User: The target is a bacterial NIPSNAP domain-containing protein.

Target sequence: MAKEYQLRMYDVAEGKMDDFLAIFPAVVEARRSVGFDVVGVWTIPEENKFVWIVSTEAPGGIDALADAYHASPLRAAIHPEPASFLDKIETVSMQAVAF

Starting nanobody, numbered sequentially: QVQLVESGGGLVQAGGSLRLSCAASGRSLEDFDVGWFRQAPGKEREIVGAILWYNGETYYADSVRGRVTISRDYAQNTVYLQMNSLKPEDTAVYYCAAGEFNKKADVPDESSYKYWGQGTQVTVSS

Modelled complex:
Amino acid sequence: MAKEYQLRMYDVAEGKMDDFLAIFPAVVEARRSVGFDVVGVWTIPEENKFVWIVSTEAPGGIDALADAYHASPLRAAIHPEPASFLDKIETVSMQAVAF
Amino acid sequence: QVQLVESGGGLVQAGGSLRLSCAASGRSLEDFDVGWFRQAPGKEREIVGAILWYNGETYYADSVRGRVTISRDYAQNTVYLQMNSLKPEDTAVYYCAAGEFNKKADVPDESSYKYWGQGTQVTVSS
Repeated sequence: MAKEYQLRMYDVAEGKMDDFLAIFPAVVEARRSVGFDVVGVWTIPEENKFVWIVSTEAPGGIDALADAYHASPLRAAIHPEPASFLDKIETVSMQAVAF
Repeated sequence: QVQLVESGGGLVQAGGSLRLSCAASGRSLEDFDVGWFRQAPGKEREIVGAILWYNGETYYADSVRGRVTISRDYAQNTVYLQMNSLKPEDTAVYYCAAGEFNKKADVPDESSYKYWGQGTQVTVSS
């Protein structure tokens, strides 16, 4: 199966980066429980942004796993709601480049 | 690319109820706010309500407040509009629309939504 990659870009609400980072490990646990791989996680402090890349080889790809994640008990258990710390979300599909 | 398909429209008596569905394909709605809009004959299209990303926070237009409920089923990648106490004035084509989450976006404004369904007709008879 070809590996799918998704870039996830978040504008973090002013003053909320530490709060978001504190709950982010629970987000990772829930994403992994349904089959996501976490490729990398970064902040862009000067812009108050949080950026990460997920991937999967699962047959239904990123989107099928996203549906499963949001239906999962681990996602339901995350408090506070991660979106409460964010102002904006953008995601894009990416293709790997061999080098 | 998100494809949205509305269903559940039809003819209903005044005072009745109807549930519309918006099924998404091509992409999960996980990062999207979803809005329901309607356009009555001779009128501009207007928001009915919206459900916000993740937490299910909802917005309702004053004209329908207390009579409609928007909900989401993540496993089915589907958003619903439950309409109760229907009036002849609710007769319209109903559209679902999706836009990526942005707290600064104006929820009632059509420009906040990138993807649109074809619409489903709701007709309320007296």

Advisor: All structures and effects on binding here are a prediction model's best guesses, not measurements.

User: The first step is E100R, in the binder's CDR3. E100 hydrogen-bonds to the backbone of target T91. What happens?

Advisor: It ranks far worse, and the model cannot place the binder reliably. Arginine's length or reversed charge may suit this spot poorly.

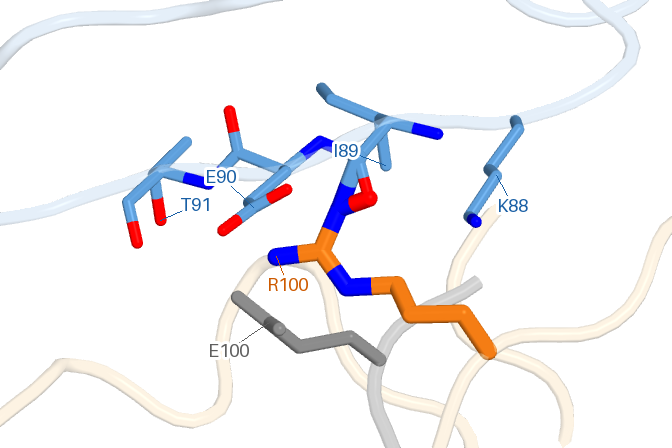
E100R beside target K88 through T91, with the old side chain gray, the new one orange and target residues blue. Dashes in these pictures mark polar contacts in a single prediction; a bond that most other predictions lack is treated as absent in the text.

User: And K103N? This CDR3 lysine bonds to the backbones of target L86 and D87 and forms a salt bridge with D87.

Advisor: That ranks worse. Asparagine keeps the backbone pairing with D87 but loses the salt bridge and the L86 bond, and neighbouring contacts loosen. A long, positive side chain probably fits better.

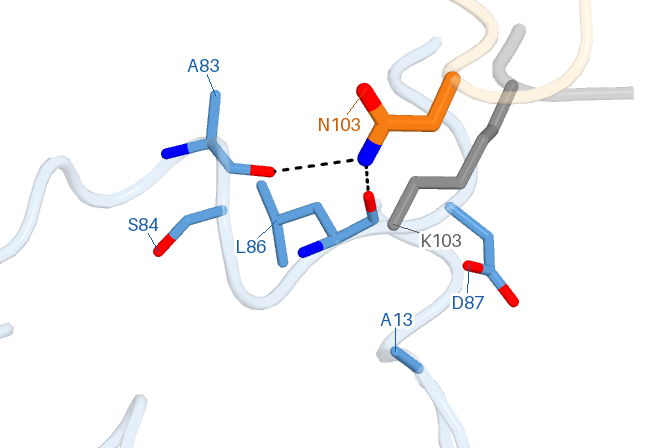
K103N near target L86 and D87.

User: What about F101R? This CDR3 ring lies against target L86 through I89, and its backbone pairs with I89.

Advisor: The design ranks worse. The backbone pairing survives, but the packing disappears, as does binder E100's hydrogen bond. Arginine seems a poor substitute for a flat, hydrophobic ring.

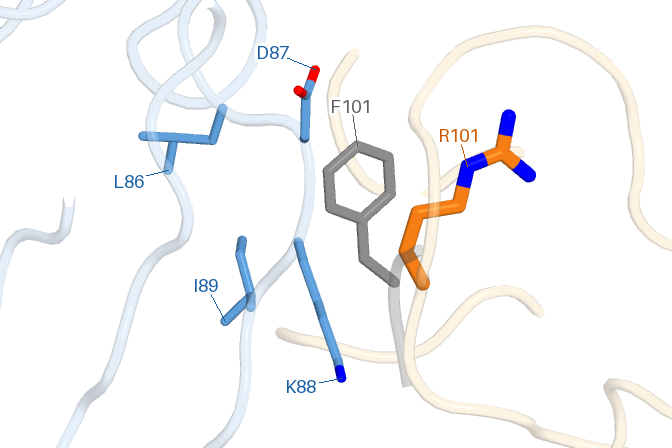
F101R against target L86 through I89.

User: In CDR1, D31 forms a salt bridge with target R8 and touches I89. How does D31M fare?

Advisor: Worse than the parent sequence. Methionine still meets I89 but cannot offset R8's charge, which likely explains the drop.

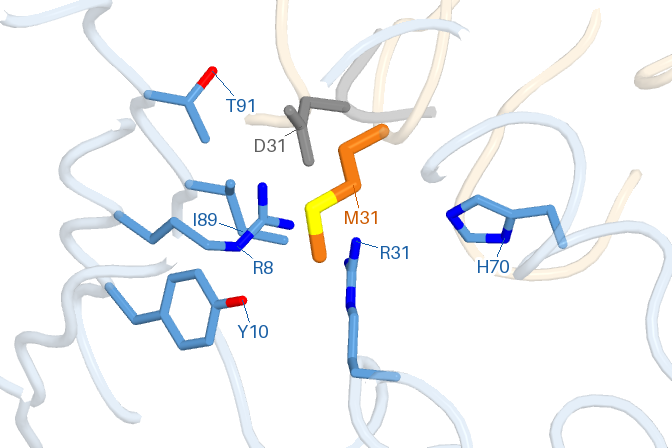
D31M near target R8 and I89.

User: Next is R27Y/E30D/Y54D/N102R. Binder R27 contacts target D63 and T91, and E30 bridges to R8 and R31 while touching A66 and H70. Binder Y54 meets target A83, and N102 meets K88.

Advisor: This ranks far worse, with no dependable binding arrangement. Aspartate may be too short to replace binder E30, but the swaps cannot be judged separately.

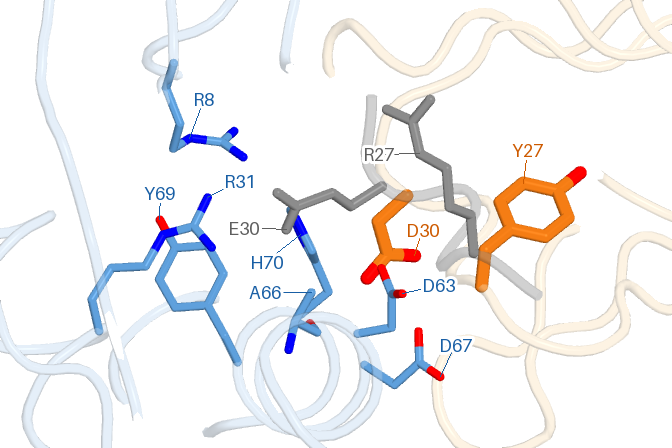
E30D and R27Y overlaid on the earlier pose, near target R8, R31 and D63.

User: What does N55L do? This CDR2 asparagine has no steady target contact.

Advisor: It ranks better and becomes the parent sequence. Leucine settles against target A83, and binder Y54 now reaches target I89. Covering that small hydrophobic patch plausibly helps.

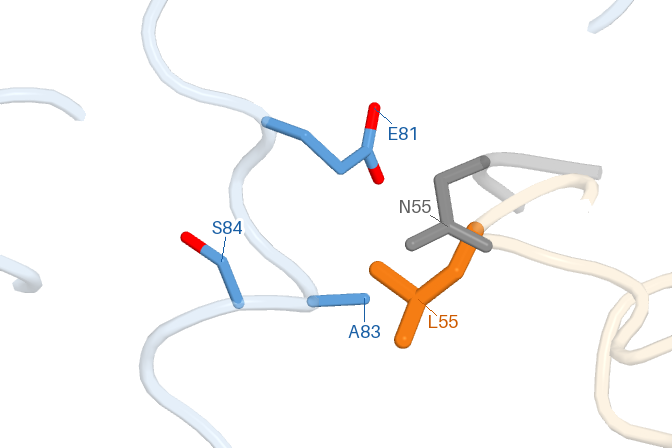
N55L near target E81, A83 and S84.

User: Consider S28Y/Y54A/F101L/N102L. Binder S28 hydrogen-bonds to target D63 and D67, and Y54 contacts R8, H70, A83 and I89. Binder F101 and N102 lie along the target strand around K88.

Advisor: The ranking is far worse, and the binder's placement is uncertain. Removing two rings while enlarging a small polar residue may disturb too much at once.

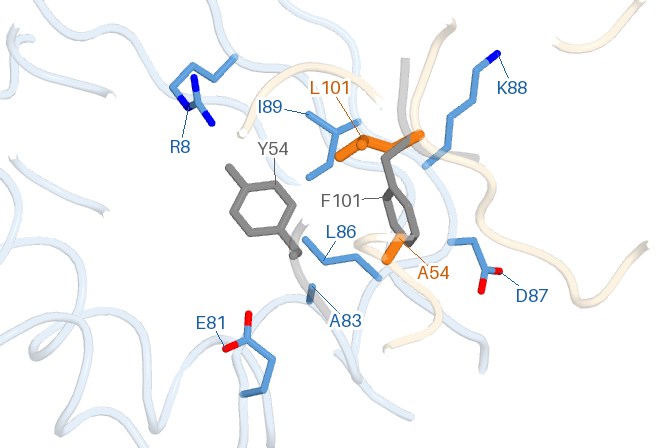
Y54A and F101L overlaid on the earlier pose, near target R8, A83 and I89.

User: How about W53V/Y54N/E100L/K103R? Binder W53 has no steady contact now, and Y54 has those just named. Binder E100 bonds to target T91 but sits near the like-charged E90, while K103 bonds to the backbones of S84, L86 and D87.

Advisor: This ranks better, and all four swaps carry forward. Binder R103 adds a bond to target A83's backbone and a salt bridge with D87. Binder N54 bonds to target S84's backbone, V53 and L100 only graze the target, and L55 shifts to E81. Arginine's extra hydrogen-bond donors and relief of repulsion near E90 may both help, though neither is isolated.

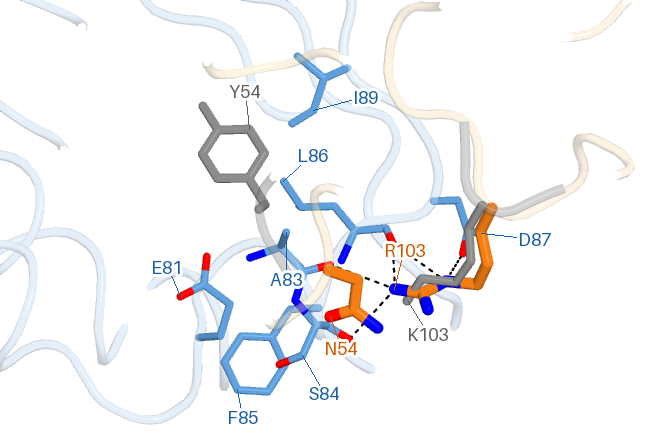
K103R and Y54N near target A83, S84, L86 and D87.

User: Then R27Y/E30L/L55M/F101Y? Binder R27 bonds to target T91, E30 bridges to R8 and R31, L55 touches E81, and F101 covers L86 through I89.

Advisor: It ranks far worse and yields no trustworthy complex. Leucine cannot make binder E30's salt bridges, one possible cause among several.

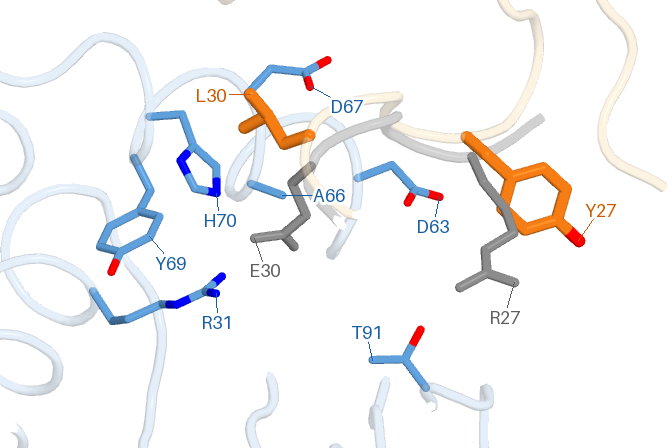
E30L and R27Y overlaid on the earlier pose, near target R31, H70 and T91.

User: And R27Q/N54M/F101H/N102V? These binder positions meet target T91, S84, L86 through I89, and K88, respectively.

Advisor: Far worse, with the docking left unresolved. A more polar ring at binder position 101 could weaken packing, but the other swaps may matter as much.

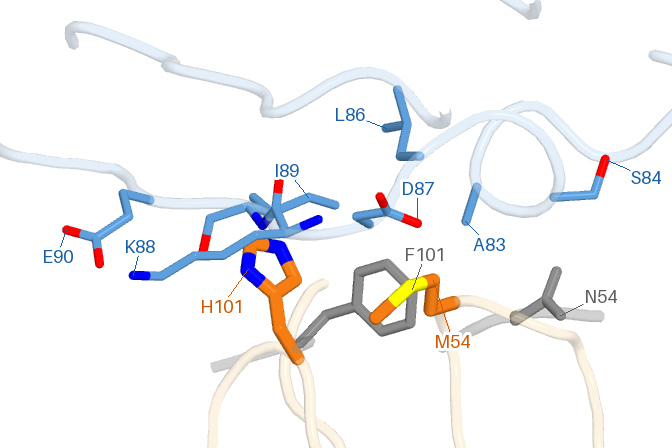
F101H and N54M overlaid on the earlier pose, near target S84 and L86 through I89.

User: What about S111G, at a CDR3 position with no steady target contact?

Advisor: It ranks about the same and is not kept. Glycine makes no contact either, so this side chain seems to matter little.

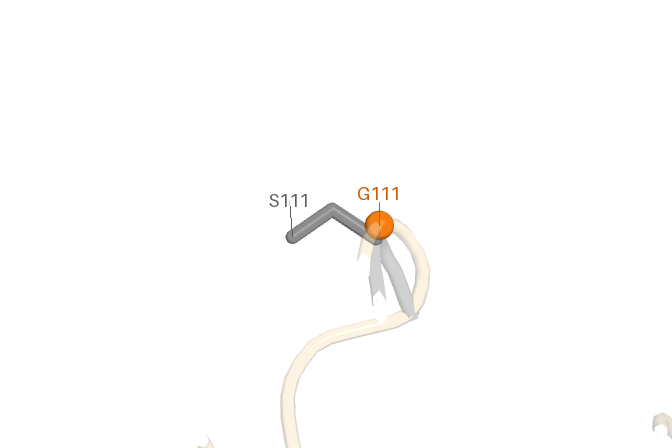
S111G, with no target residue close enough to draw.

User: Next is G26R/E30S/N54T/R103Y. Binder G26 brushes target D63, E30 bridges to R8 and R31, N54 bonds to S84, and R103 holds D87 and the nearby backbone.

Advisor: The design ranks far worse, and no reliable placement emerges. Losing salt-bridging residues in both CDR1 and CDR3 is a likely contributor.

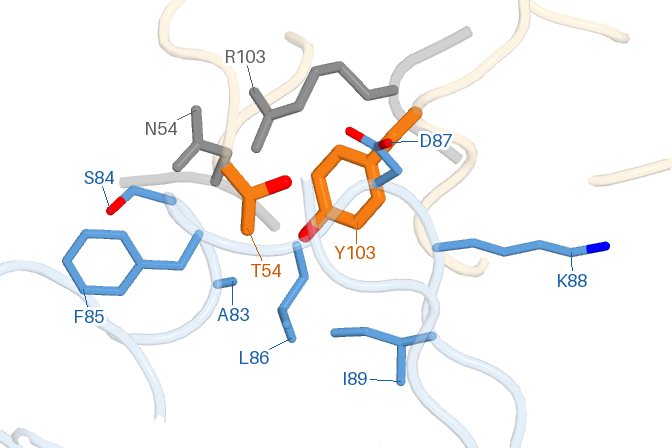
R103Y and N54T near target A83 through I89.

User: How does D31P do, replacing the binder aspartate that meets target R8 and I89?

Advisor: It ranks far worse, leaving the complex uncertain. Proline removes the charge and may also distort the loop.

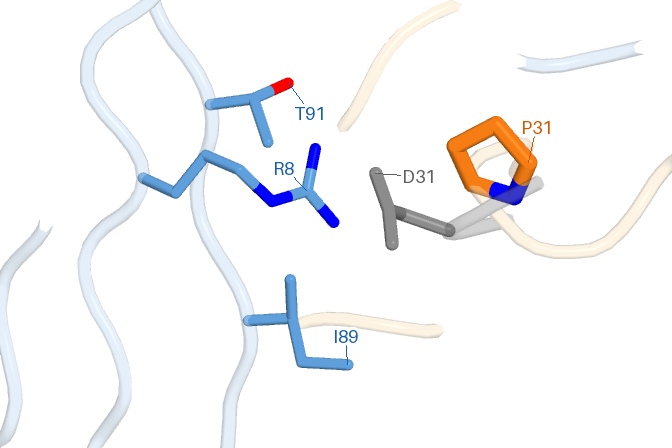
D31P near target R8, I89 and T91.

User: And D31F, at that same aspartate?

Advisor: This also ranks far worse. The ring rests against target R8, I89 and T91, but the salt bridge is gone. Extra packing apparently cannot replace the negative charge.

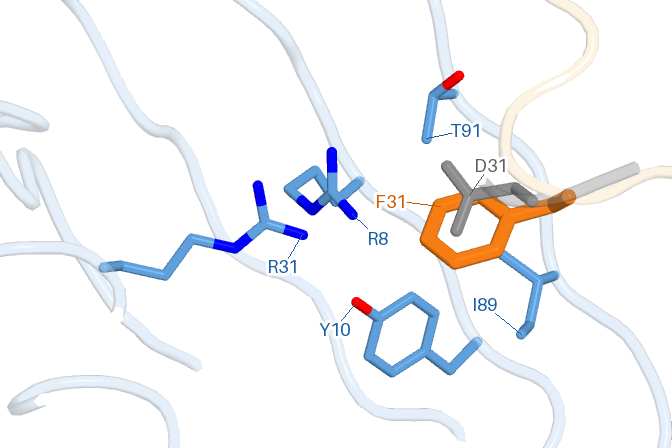
D31F near target R8, I89 and T91.

User: Consider E30W/N54Y/L55R/L100M. Binder E30 bridges to target R8 and R31, N54 bonds to S84, L55 touches E81, and L100 skims I89 through T91.

Advisor: The result ranks far worse. Binder W30 contacts target A66, D67 and H70 but makes neither salt bridge, and binder S28 loses D63. Binder Y54 and R55 touch target S84 without bonding, while M100 meets E90 and T91. The disrupted CDR1 network is a plausible cause, though not an isolated one.

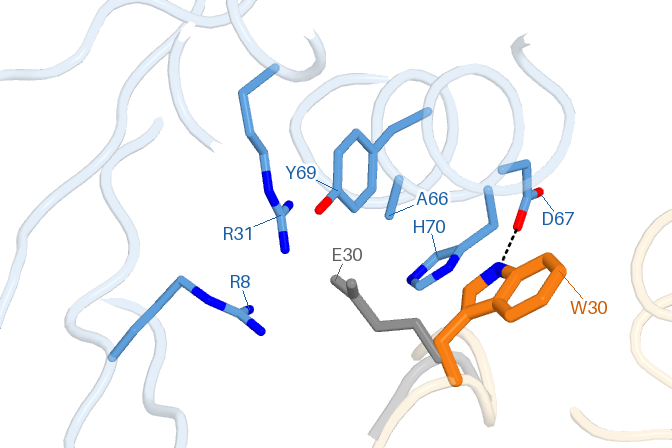
E30W among target R8, R31, A66, D67 and H70.

User: What about L55R alone, where the leucine touches target E81?

Advisor: The ranking is essentially unchanged, so leucine stays. Arginine also leans on E81, without a salt bridge. Its long stem may pack much as leucine does.

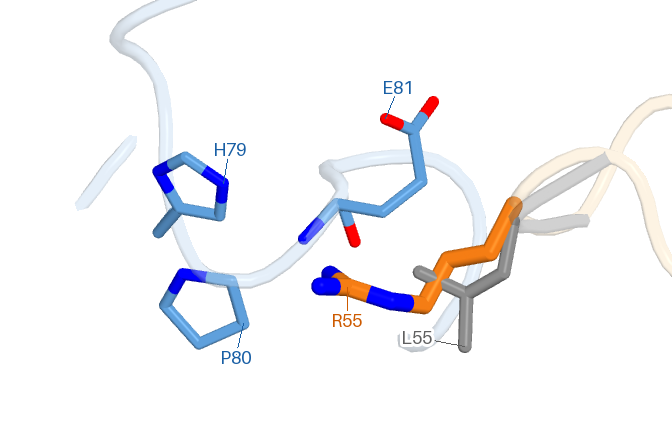
L55R near target H79, P80 and E81.

User: Now G26S/S28T/V53I/L100F. Binder G26 brushes target D63, and S28 bonds to D63 and D67. Binder V53 and L100 lightly touch the target around I89.

Advisor: It ranks level with the parent sequence, which stays. Binder T28 keeps the backbone bond to target D63 but loses D67, while F100 lies more closely against I89 through T91. Binder S26 still brushes the target, and I53 has no steady contact. Gains and losses may cancel.

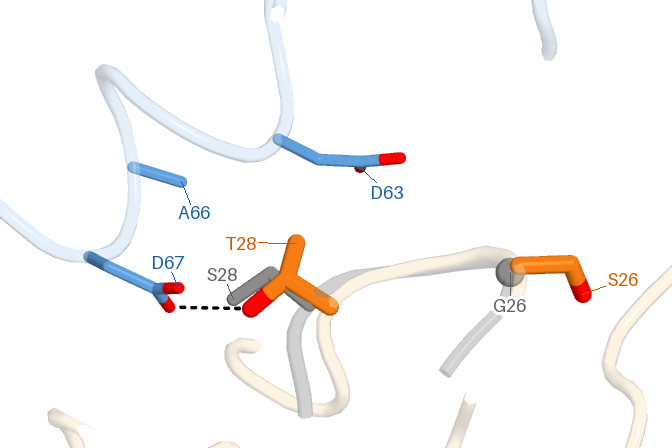
S28T and G26S near target D63, A66 and D67.

User: What happens with F32Y/D33V/L52K/G99V? These span all three CDRs, and none steadily contacts the target.

Advisor: It ranks better and becomes the parent sequence. The new residues make no steady contacts either, while binder L55 moves from target E81 to A83 and binder N77 leaves target D67. The contacts do not explain the gain, though better-supported loops might.

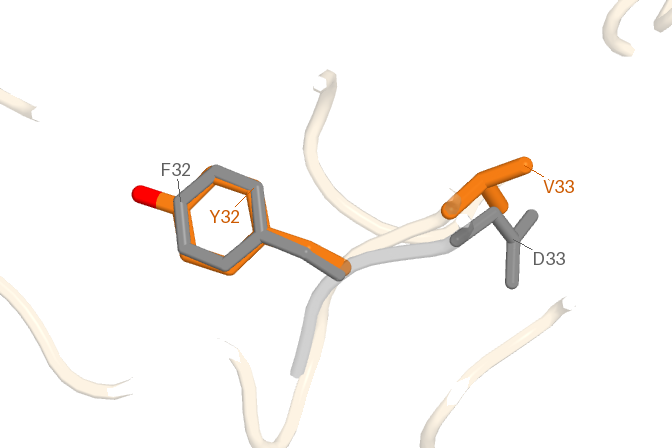
F32Y and D33V, with no target residue close enough to draw.

User: And S28N/D31Y/N54V/N102K? Binder S28 bonds to target D63 and D67, D31 bridges to R8, N54 now touches A83, and N102 meets K88.

Advisor: That ranks far worse. Binder N28 loses target D63, and Y31 hydrogen-bonds to target R8 and R31 without a salt bridge. Binder V54 and K102 keep the old contacts. The missing acid fits the other results at binder position 31, but the swaps are confounded.

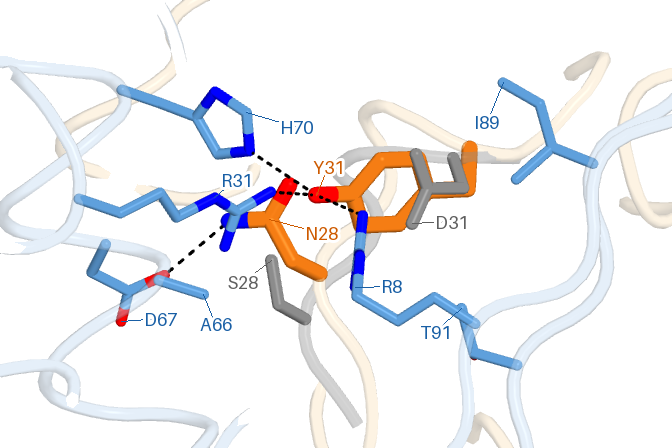
D31Y and S28N near target R8, R31 and D67.

User: Which design is best overall?

Advisor: The one from step 18, combining N55L, W53V/Y54N/E100L/K103R and F32Y/D33V/L52K/G99V. It ranks far better than the start, with a confidently predicted interface.

Final sequence: QVQLVESGGGLVQAGGSLRLSCAASGRSLEDYVVGWFRQAPGKEREIVGAIKVNLGETYYADSVRGRVTISRDYAQNTVYLQMNSLKPEDTAVYYCAAVLFNRKADVPDESSYKYWGQGTQVTVSS

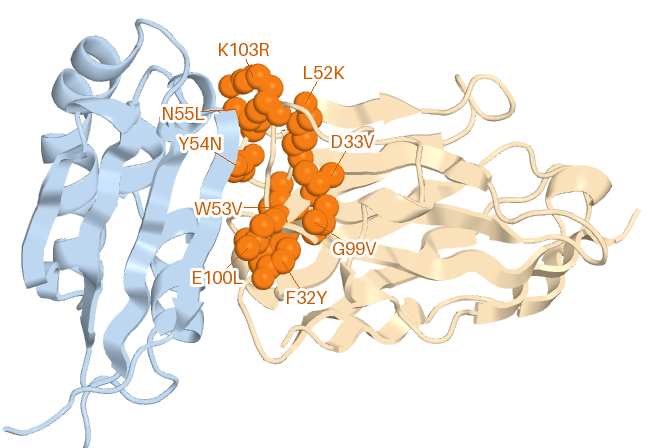
The final complex, with the target pale blue, the binder pale orange and side chains that differ from the start as orange spheres.

User: What does this target want from a binder?

Advisor: The predictions favor acids in CDR1, with binder D31 facing target R8, and E30 facing target R8 and R31. The evidence is firmest for D31, since E30 only changes alongside other residues. Nearby, a small polar residue at binder position 28 meets target D63 and D67, and binder R27 bonds to target T91.

In CDR3, they favor phenylalanine at binder position 101, lying along the target strand and pairing backbones with I89. Position 103 wants a long, positive side chain that reaches target D87 and the backbone around A83 to L86. In CDR2, leucine at position 55 covers target A83 and S84, and arginine seems tolerable there. Residues that support the loops may also matter without touching the target.

The predictions argue against hydrophobic residues or proline at binder position 31, arginine at 100 or 101, and a short, neutral residue at 103. Added packing does not appear to repay a lost salt bridge.